The starting design is a 94-residue minibinder that rests one helix against a group of loops on its target, a phospholipase from an unclassified alphaproteobacterium. Its first strand lies beside the helix and covers one of those loops, while its fifth strand and its tail add smaller contacts.

Target sequence: MTNLTGPQRPPESGEKAKQLVIFLHGLGADGNDLISLADFFSDALPDAHFVSPDAPYPCDMYPMGRQWFSLLERSEEAILKGVKTAEPILNAFIDAKKKELDLEDKDIFLIGFSQGTMLSLHTAFRRPKPLGGILGYSGALVAPHLLKDELVSKPHVCLIHGEADEIVPFDAFGNAMSVLQKQGIMVHGYSQEGLGHGIDPAGIQLGIKFLKNEL

Starting binder sequence: MSNDMSGEVLFETEIDDFRVRVILSGDLIRVFVMKPGSDEPIEVAYYNRKRRTYEILASDDEDVREFIEKRKDNLKMLLYYGQREAGDEDTFYF

Here is the predicted structure of the unmutated complex.
């Protein structure tokens, strides 16, 4: 059984956790990549416990980092196979932390970057109960043609993407927005002119507003 | 065209059976590959940190040309990791 571990931040309030926020890093990074964003997101969720697990596998293209699944093969079929392999691992982690912290699905947020967003979206929509929200940076909706038949729950979603992104091309943003809206999912989308593959201060502020339910 | 790997090695990896070396040389982050069974380095991509531009190169070597075509997106990722190793923390300019 693959058991995820990584950096954590207890609630800023010092109180018992009322939410859980899980960061999912991108290909070749690790749990340290996003955990510092907890300093900003604590403004929105002072009672949240933050955790940023390391992905389960060494990255095959960058040995100092981790991966949720391989992106050496970029065909839709290969990417779908990868995300389906990672999905049960992420679900086991979510369920373990949910039990540990005595929370419900609606109290749990996923915040992804790049392939972390791909995994977050794929996993969340197939859970029996909707998670509290999905904040996805610079990602894509994997196998969008399958969503109609596989959709189980509809958490709120916020997608943020740089228009100059050439790692996950900007077309992925428009496609994800269109498909999610067509499926009746409440999704907020923001594109950022001049931004490549990354998260900037404006994107963090939009994330804060999303977590506060102020979009 | 230049197969001179002079500069700071940022990291090494392997894709398929090609050994890959990513080098910082002046303003350039350069990606070199060595074919299976060969130590001859062939440059396949570079990123210019000053101009914020990149190029995926062509090759006269049939095996390297096929590798470039198959792995073009992976080469972009190698340049991205090179930028992070070089300290370009928010620079994902392609």
């Amino acid at each position: 059984m693959t058991n995820l571990t990584g950096p954590q931040r207890p609630p800023e309030s010092g109180e018992k956790a009322k939410q859980l926020v899980i960061f999912l890093h991108g290909l070749g990074a690790d749990g340290n990549d996003l955990i510092s964003l907890a300093d900003f997101f604590s403004d929105a969720l002072p009672d949240a416990h933050f955790v940023s697990p390391d992905a389960p596998y060494p990255c095959d293209m960058y040995p100092m980092g981790r991966q949720w699944f391989s992106l050496l093969e970029r065909s839709e079929e290969a990417i779908l196979k990868g995300v389906k392999t990672a999905e049960p691992i992420l679900n086991a982690f979510i369920d373990a932390k949910k039990k540990e912290l005595d929370l419900e699905d609606k109290d749990i947020f996923l915040i992804g970057f790049s392939q972390g967003t791909m995994l977050s979206l794929h996993t969340a929509f197939r859970r029996p109960k909707p998670l509290g929200g999905i904040l996805g940076y610079s990602g894509a909706l994997v196998a969008p043609h399958l969503l109609k038949d596989e959709l189980v729950s509809k958490p709120h979603v916020c997608l943020i993407h740089g228009e100059a992104d050439e790692i996950v091309p900007f077309d992925a943003f428009g496609n994800a927005m269109s498909v999610l809206q067509k499926q009746g999912i409440m999704v907020h989308g923001y594109s950022q002119e001049g931004l490549g593959h990354g998260i900037d201060p404006a994107g963090i502020q939009l994330g804060i507003k999303f977590l506060k339910n102020e979009l | 065209m230049s197969n001179d790997m002079s500069g700071e090695v940022l990291f090494e990896t392997e894709i398929d059976d090609f050994r890959v070396r990513v080098i910082l040389s002046g303003d350039l982050i350069r990606v070199f590959v060595m074919k299976p069974g060969s130590d001859e380095p062939i440059e396949v991509a570079y990123y210019n940190r000053k101009r914020r531009t990149y190029e995926i190169l062509a090759s006269d070597d049939e095996d390297v040309r096929e590798f470039i075509e198959k792995r073009k997106d992976n080469l972009k990722m190698l340049l991205y990791y090179g930028q992070r190793e070089a300290g370009d923390e928010d620079t994902f300019y392609f």

Nothing here has been tested at the bench: the structures and all effects on binding are a model's predictions. Each step alters the working design, meaning the best one so far, and is compared with it.

Q: What happens when the binder takes R71S and F92Y together? R71, on the helix, forms a salt bridge with the target's E73, packs against target L72 and hydrogen-bonds to its backbone. F92, in the tail, rests on target G198.

A: Predicted affinity holds about level, so the working design stays. S71 makes no lasting contact, and Y92 only grazes the target's D33, G198 and I199. Meanwhile, binder N74 trades a hydrogen bond to the target's L71 backbone for one to target R74, and binder Y93 settles against target L37. These new contacts may offset what the arginine provided.

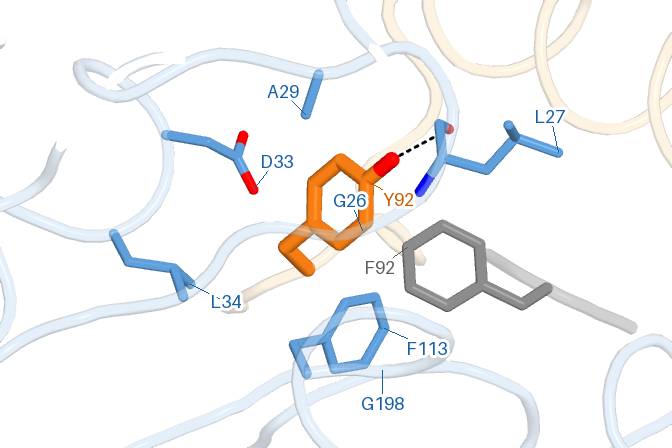
F92Y near target D33, F113 and G198, with the old binder overlaid on the new pose and the old side chain in gray, the new one in orange and target residues in blue. Only one of the repeated predictions is pictured each time, with dashes for its possible hydrogen bonds; the description keeps to bonds found in a majority of the models.

Q: How does the binder fare with R84N and D90T? R84, late in the helix, forms a salt bridge with the target's D33, while D90 in the tail has no steady partner.

A: The pair scores below the working design and is dropped. N84 hydrogen-bonds to target Y62, and T90 stays out of contact. A short, neutral amide cannot replace a charge pair, so the missing salt bridge is the likely cause, though D90T may contribute.

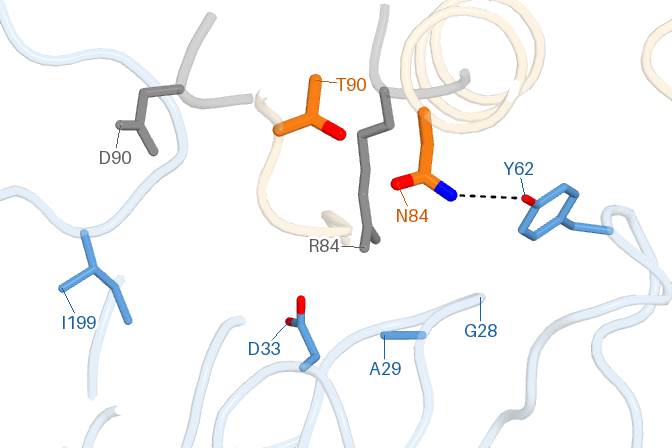
R84N and D90T, shown with target residues including D33 and Y62.

Q: What about E85Q? The binder's E85 lies against target Y62 and hydrogen-bonds to it.

A: Predicted affinity is essentially unchanged, and the glutamate stays. Q85 keeps both interactions and also touches target M64. Glutamine has similar reach and can still hydrogen-bond, which suggests the negative charge matters little here.

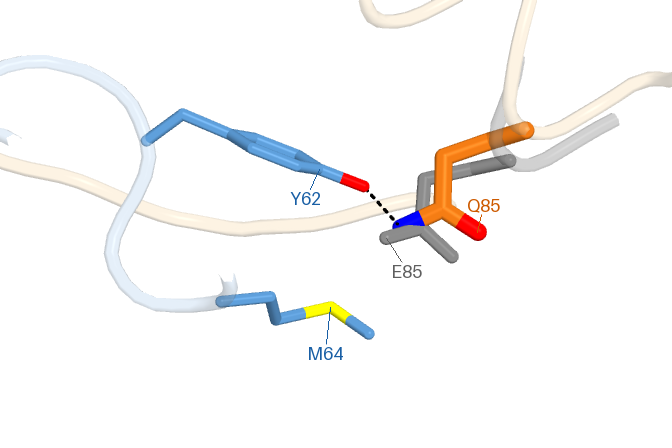
E85Q beside the target's Y62 and M64.

Q: Where do V33R and N74L lead? The binder's V33 sits on its third strand, with no steady target contact. Its N74, on the helix, packs against target M61 and L72 and hydrogen-bonds to the backbone of target L71.

A: They bring a large predicted loss, and neither is kept. L74 retains the packing, but its side chain cannot form a hydrogen bond. Binder I15 also leaves target M61, and binder R71 stops packing on target L72, although binder D73 gains a salt bridge to target R74. The asparagine may help seat the helix on this loop. Alternatively, R33, which finds no target partner, may disturb the binder's own fold.

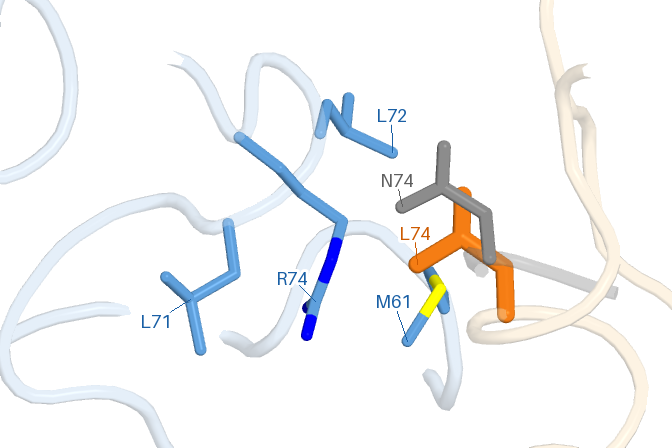
N74L among the target's M61, L71, L72 and R74.

Q: What does D90E do, lengthening an acidic side chain in the binder's tail that has no regular contact with the target?

A: It gives neither a predicted gain nor a loss, and is set aside. E90 finds no steady partner either. Elsewhere, binder Y80 hydrogen-bonds to the target's H197 backbone, binder Y81 touches target M61 and binder F94 touches target A29, with no evident net benefit.

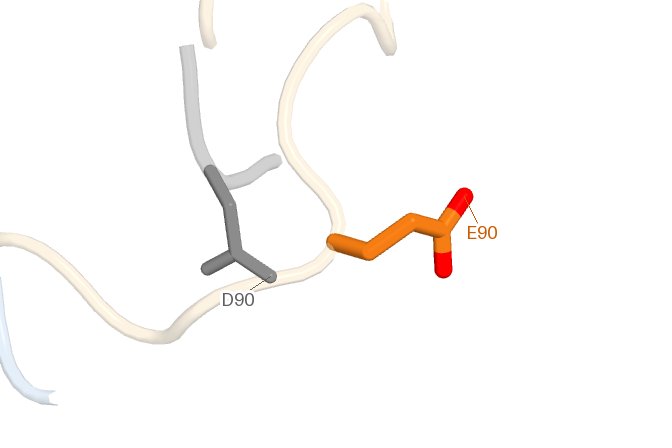
D90E, with the old binder overlaid on the new pose and no target residue near enough to draw.

Q: What comes of swapping the helix's basic residues with K76R and R84K? K76 only brushes the target's E166 and I167, while R84 pairs with target D33.

A: Predicted affinity decreases, so both are discarded. R76 remains on the fringe, and K84 scarcely reaches target D33. Positive charge alone seems insufficient: arginine's longer reach and broad guanidinium group probably suit this aspartate better. Both replacements of R84 lose the salt bridge and score lower, though each comes with a second change.

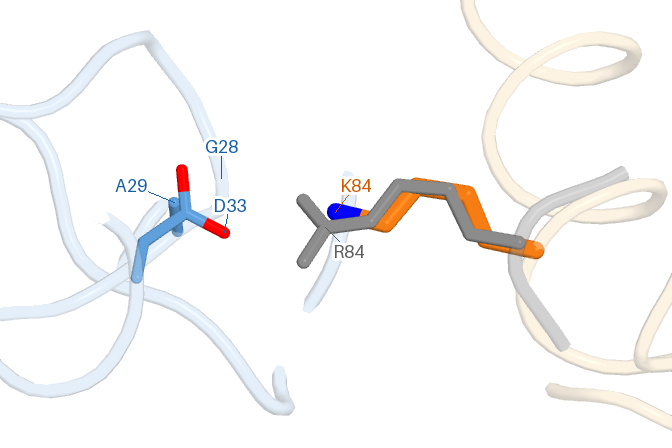
R84K near the target's G28, A29 and D33.

Q: How does an aromatic ring sit on the helix with D73F? The binder's D73 lies against target R74.

A: This step scores below the working design, which keeps its aspartate. F73 packs widely, on the target's L27, L71, R74 and I167, and binder K76 and Y81 pick up contacts too. However, binder N74 loses its hydrogen bond to the target's L71 backbone and its packing on target L72. The ring may be displacing a useful neighbor, and it also removes a negative charge next to an arginine. More contact need not mean a better fit.

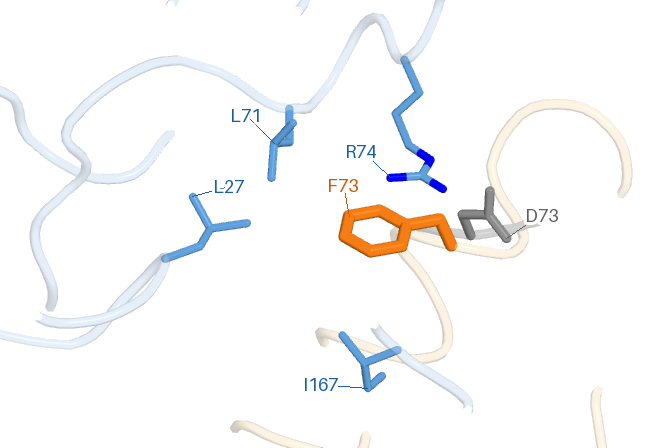
D73F with the target's L27, L71, R74 and I167.

Q: What is the effect of M77L, in the middle of the binder's helix, where methionine packs against target M61 and I167?

A: The variant scores level with the working design and is not adopted. L77 touches the same two residues, and binder L78 now meets target M61. This nonpolar patch appears to accept either medium-sized hydrophobic side chain.

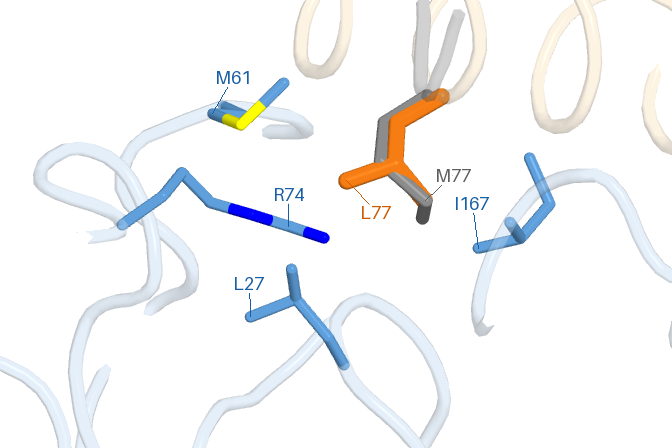
M77L amid the target's L27, M61, R74 and I167.

Q: And E12H, on the binder's first strand, where the glutamate just skims target P63?

A: Predicted affinity hardly moves, and E12 remains. Histidine makes the same glancing contact, so this position probably has little say in the interface.

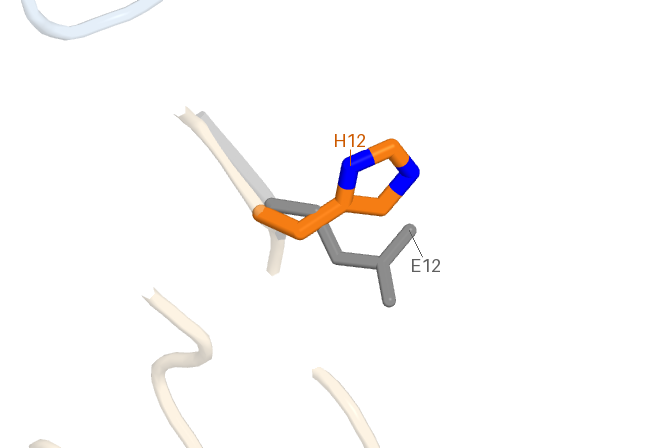
E12H, with no target residue close enough to appear.

Q: What follows from K70A and Y81D on the binder's helix? K70 has only a faint contact with target E73. Y81 packs against the target's L27, G28 and Y62 and hydrogen-bonds to the L27 backbone.

A: Predicted affinity decreases sharply, and the pair is rejected. The model cannot place this variant reliably, so there are no new contacts to interpret. Y81D is the likelier cause, since it puts a small charged group in a largely nonpolar site, but the two changes are not separated.

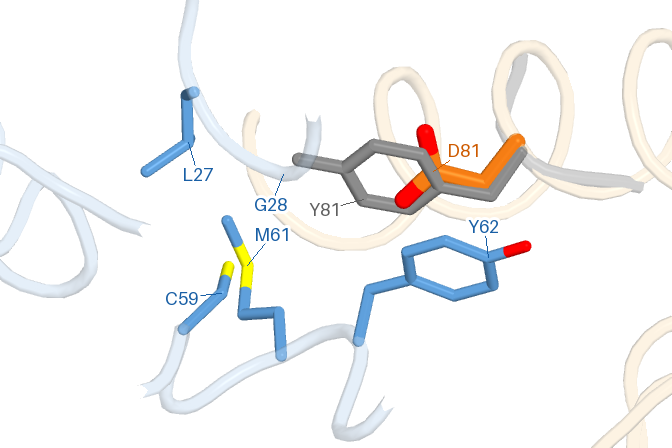
Y81D overlaid on the earlier design's pose, near the target's L27, G28, M61 and Y62.

Q: How does Y54R compare? The binder's Y54, on its fifth strand, packs against target E166 and hydrogen-bonds to it.

A: There is no clear predicted difference, so tyrosine stays. R54 forms a salt bridge with target E166, apparently an even trade. Charge pairs at the edge of an interface often add little, because water already solvates both partners well.

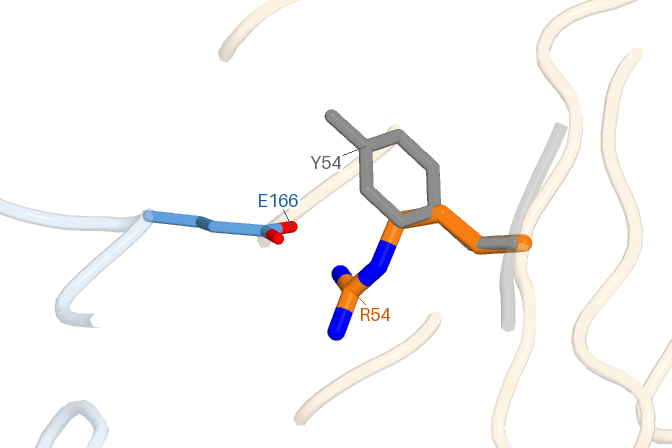
Y54R next to the target's E166.

Q: What does Y81M do? It replaces the binder tyrosine that lies against target L27, G28 and Y62 and hydrogen-bonds to the L27 backbone.

A: Predicted affinity increases, and this becomes the working design. M81 gives up the hydrogen bond and packs against the target's L27, M61 and Y62. Binder M77 now reaches target L27 too, while binder I15 loses touch with target M61. A flexible, nonpolar side chain probably fits this cluster better than a rigid ring does, a reading that also agrees with the poor showing of the aspartate variant.

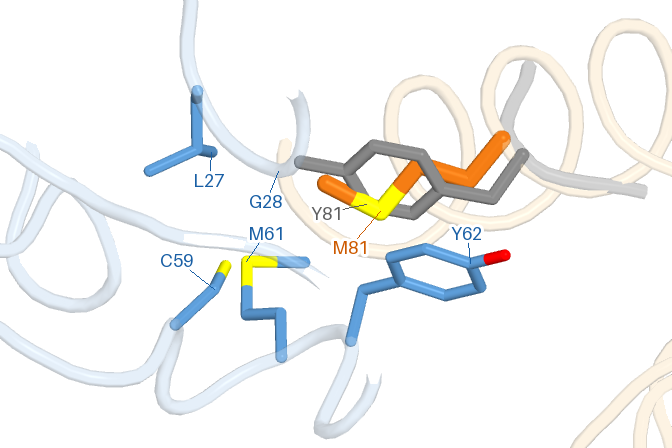
Y81M among the target's L27, G28, M61 and Y62.

Q: With M81 in place, what about Y54F? In this design, the binder's Y54 simply packs against target E166.

A: The change scores on a par with the working design and is left out. F54 touches target E166 and I167, and binder K76 forms a salt bridge with E166. The tyrosine's hydroxyl seems dispensable.

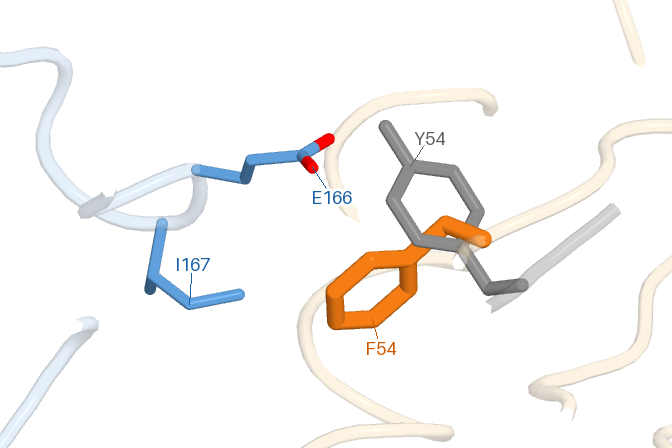
Y54F beside the target's E166 and I167.

Q: What happens with K76F and Y80R on the binder's helix? K76 grazes target E166 and I167. Y80 packs against target I167 and H197 and hydrogen-bonds to the H197 backbone.

A: The result is a large predicted loss, and both changes go. F76 and R80 each touch target I167, and R80 keeps the backbone hydrogen bond, but the packing on H197 disappears. Binder D73 gains a salt bridge to target R74. Losing the ring at 80 may be costly, as may losing a positive charge near target E166, and this step cannot tell which matters more.

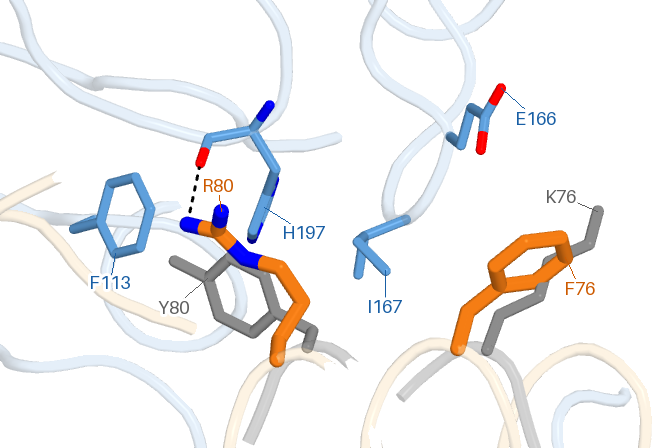
K76F and Y80R with the target's F113, E166, I167 and H197.

Q: What do V31A and E62P do? V31 is on the binder's third strand and E62 is near the start of its helix, and neither has a steady contact with the target.

A: Together they give a predicted gain and join M81 in the working design. Neither new residue engages the target. Elsewhere, binder Y54 reaches target I167 and binder K76 forms a salt bridge with target E166, while binder T13 loses a hydrogen bond to the target's D60 backbone. These shifts do not readily explain the gain, since Y54F produced the same two additions without benefit. Proline can favor the start of a helix and alanine may adjust internal packing, but neither can be credited alone.

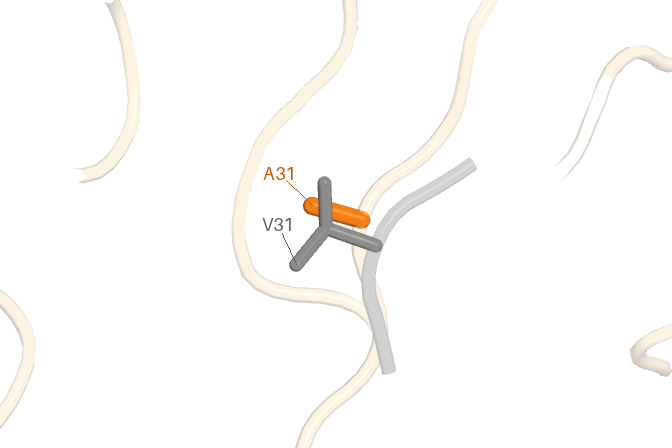
V31A, with no target residue within drawing range.

Q: How do N3D and E85Q fare in this background? The binder's N3, in its opening loop, has no steady partner, and its E85 packs against and hydrogen-bonds to target Y62.

A: Predicted affinity stays much the same, and neither is carried forward. D3 remains out of contact, while Q85 keeps the hydrogen bond without the packing. Binder Y80 gains target F113, and binder M77 loses target I167. Again, glutamine looks like an adequate stand-in at 85.

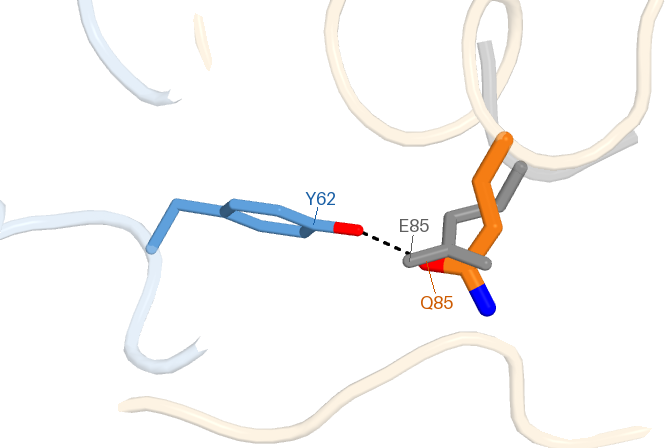
E85Q next to the target's Y62.

Q: What is the effect of F11I with R71Q? F11, on the binder's first strand, packs against target Y62. Binder R71 hydrogen-bonds to the target's L72 backbone and forms a salt bridge with target E73.

A: The pair scores below the working design and is not kept. I11 still touches target Y62, but Q71 makes only slight contact with target L72. Binder N74 stops packing on L72 and hydrogen-bonds to target R74, and binder Y80 meets target F113. Because R71S was tolerated alongside F92Y, the missing arginine may not be the whole explanation. Isoleucine could be a poorer partner for the target's tyrosine than phenylalanine is.

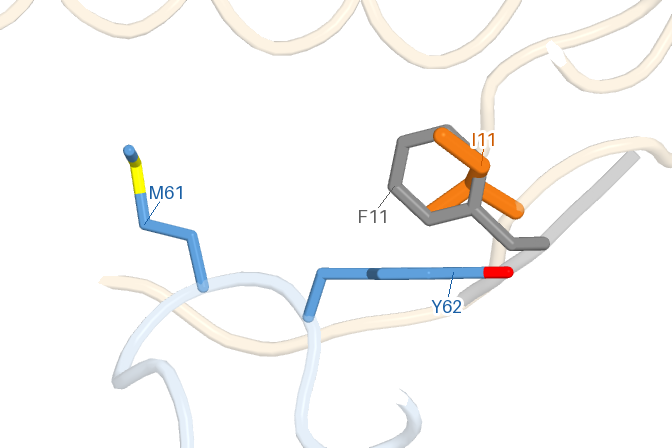
F11I near the target's M61 and Y62.

The best design overall carries V31A, E62P and Y81M. It scores above the starting design, and its interface is predicted with confidence.

Final binder sequence: MSNDMSGEVLFETEIDDFRVRVILSGDLIRAFVMKPGSDEPIEVAYYNRKRRTYEILASDDPDVREFIEKRKDNLKMLLYMGQREAGDEDTFYF

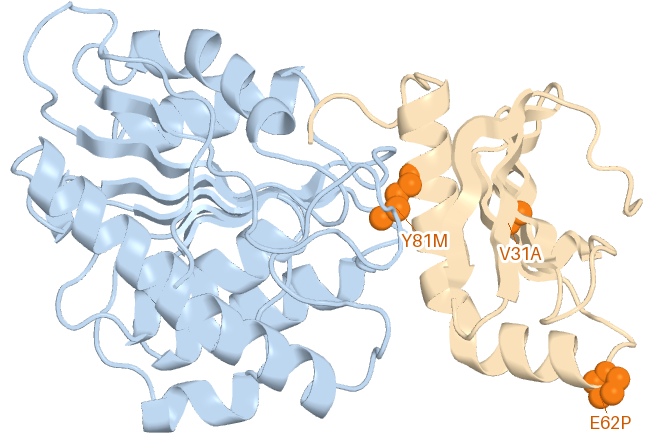
The whole final complex, with the target in pale blue, the binder in pale orange and the side chains that differ from the start as orange spheres.

For this target, the predictions favor a helix that presents nonpolar side chains to the patch formed by target L27, M61, Y62 and I167. On the binder, methionine at 81 has the clearest support, and methionine or leucine serves at 77. Aromatic rings seem worth keeping at 80, against target I167 and H197, and at 11, against target Y62, though both were only changed in pairs.

Around that center, the predictions favor well-placed polar groups on the binder: asparagine at 74 for the backbone of target L71 and L72, aspartate at 73 beside target R74, and arginine at 84 for target D33. Binder position 85 takes glutamate or glutamine, and 54 takes tyrosine, phenylalanine or arginine. Away from the interface, A31 and P62 are favored as a pair. The choices to avoid are a bulky ring at 73 and, on the evidence of paired changes, a negative charge at 81, a purely nonpolar side chain at 74 and anything at 84 that gives up the salt bridge.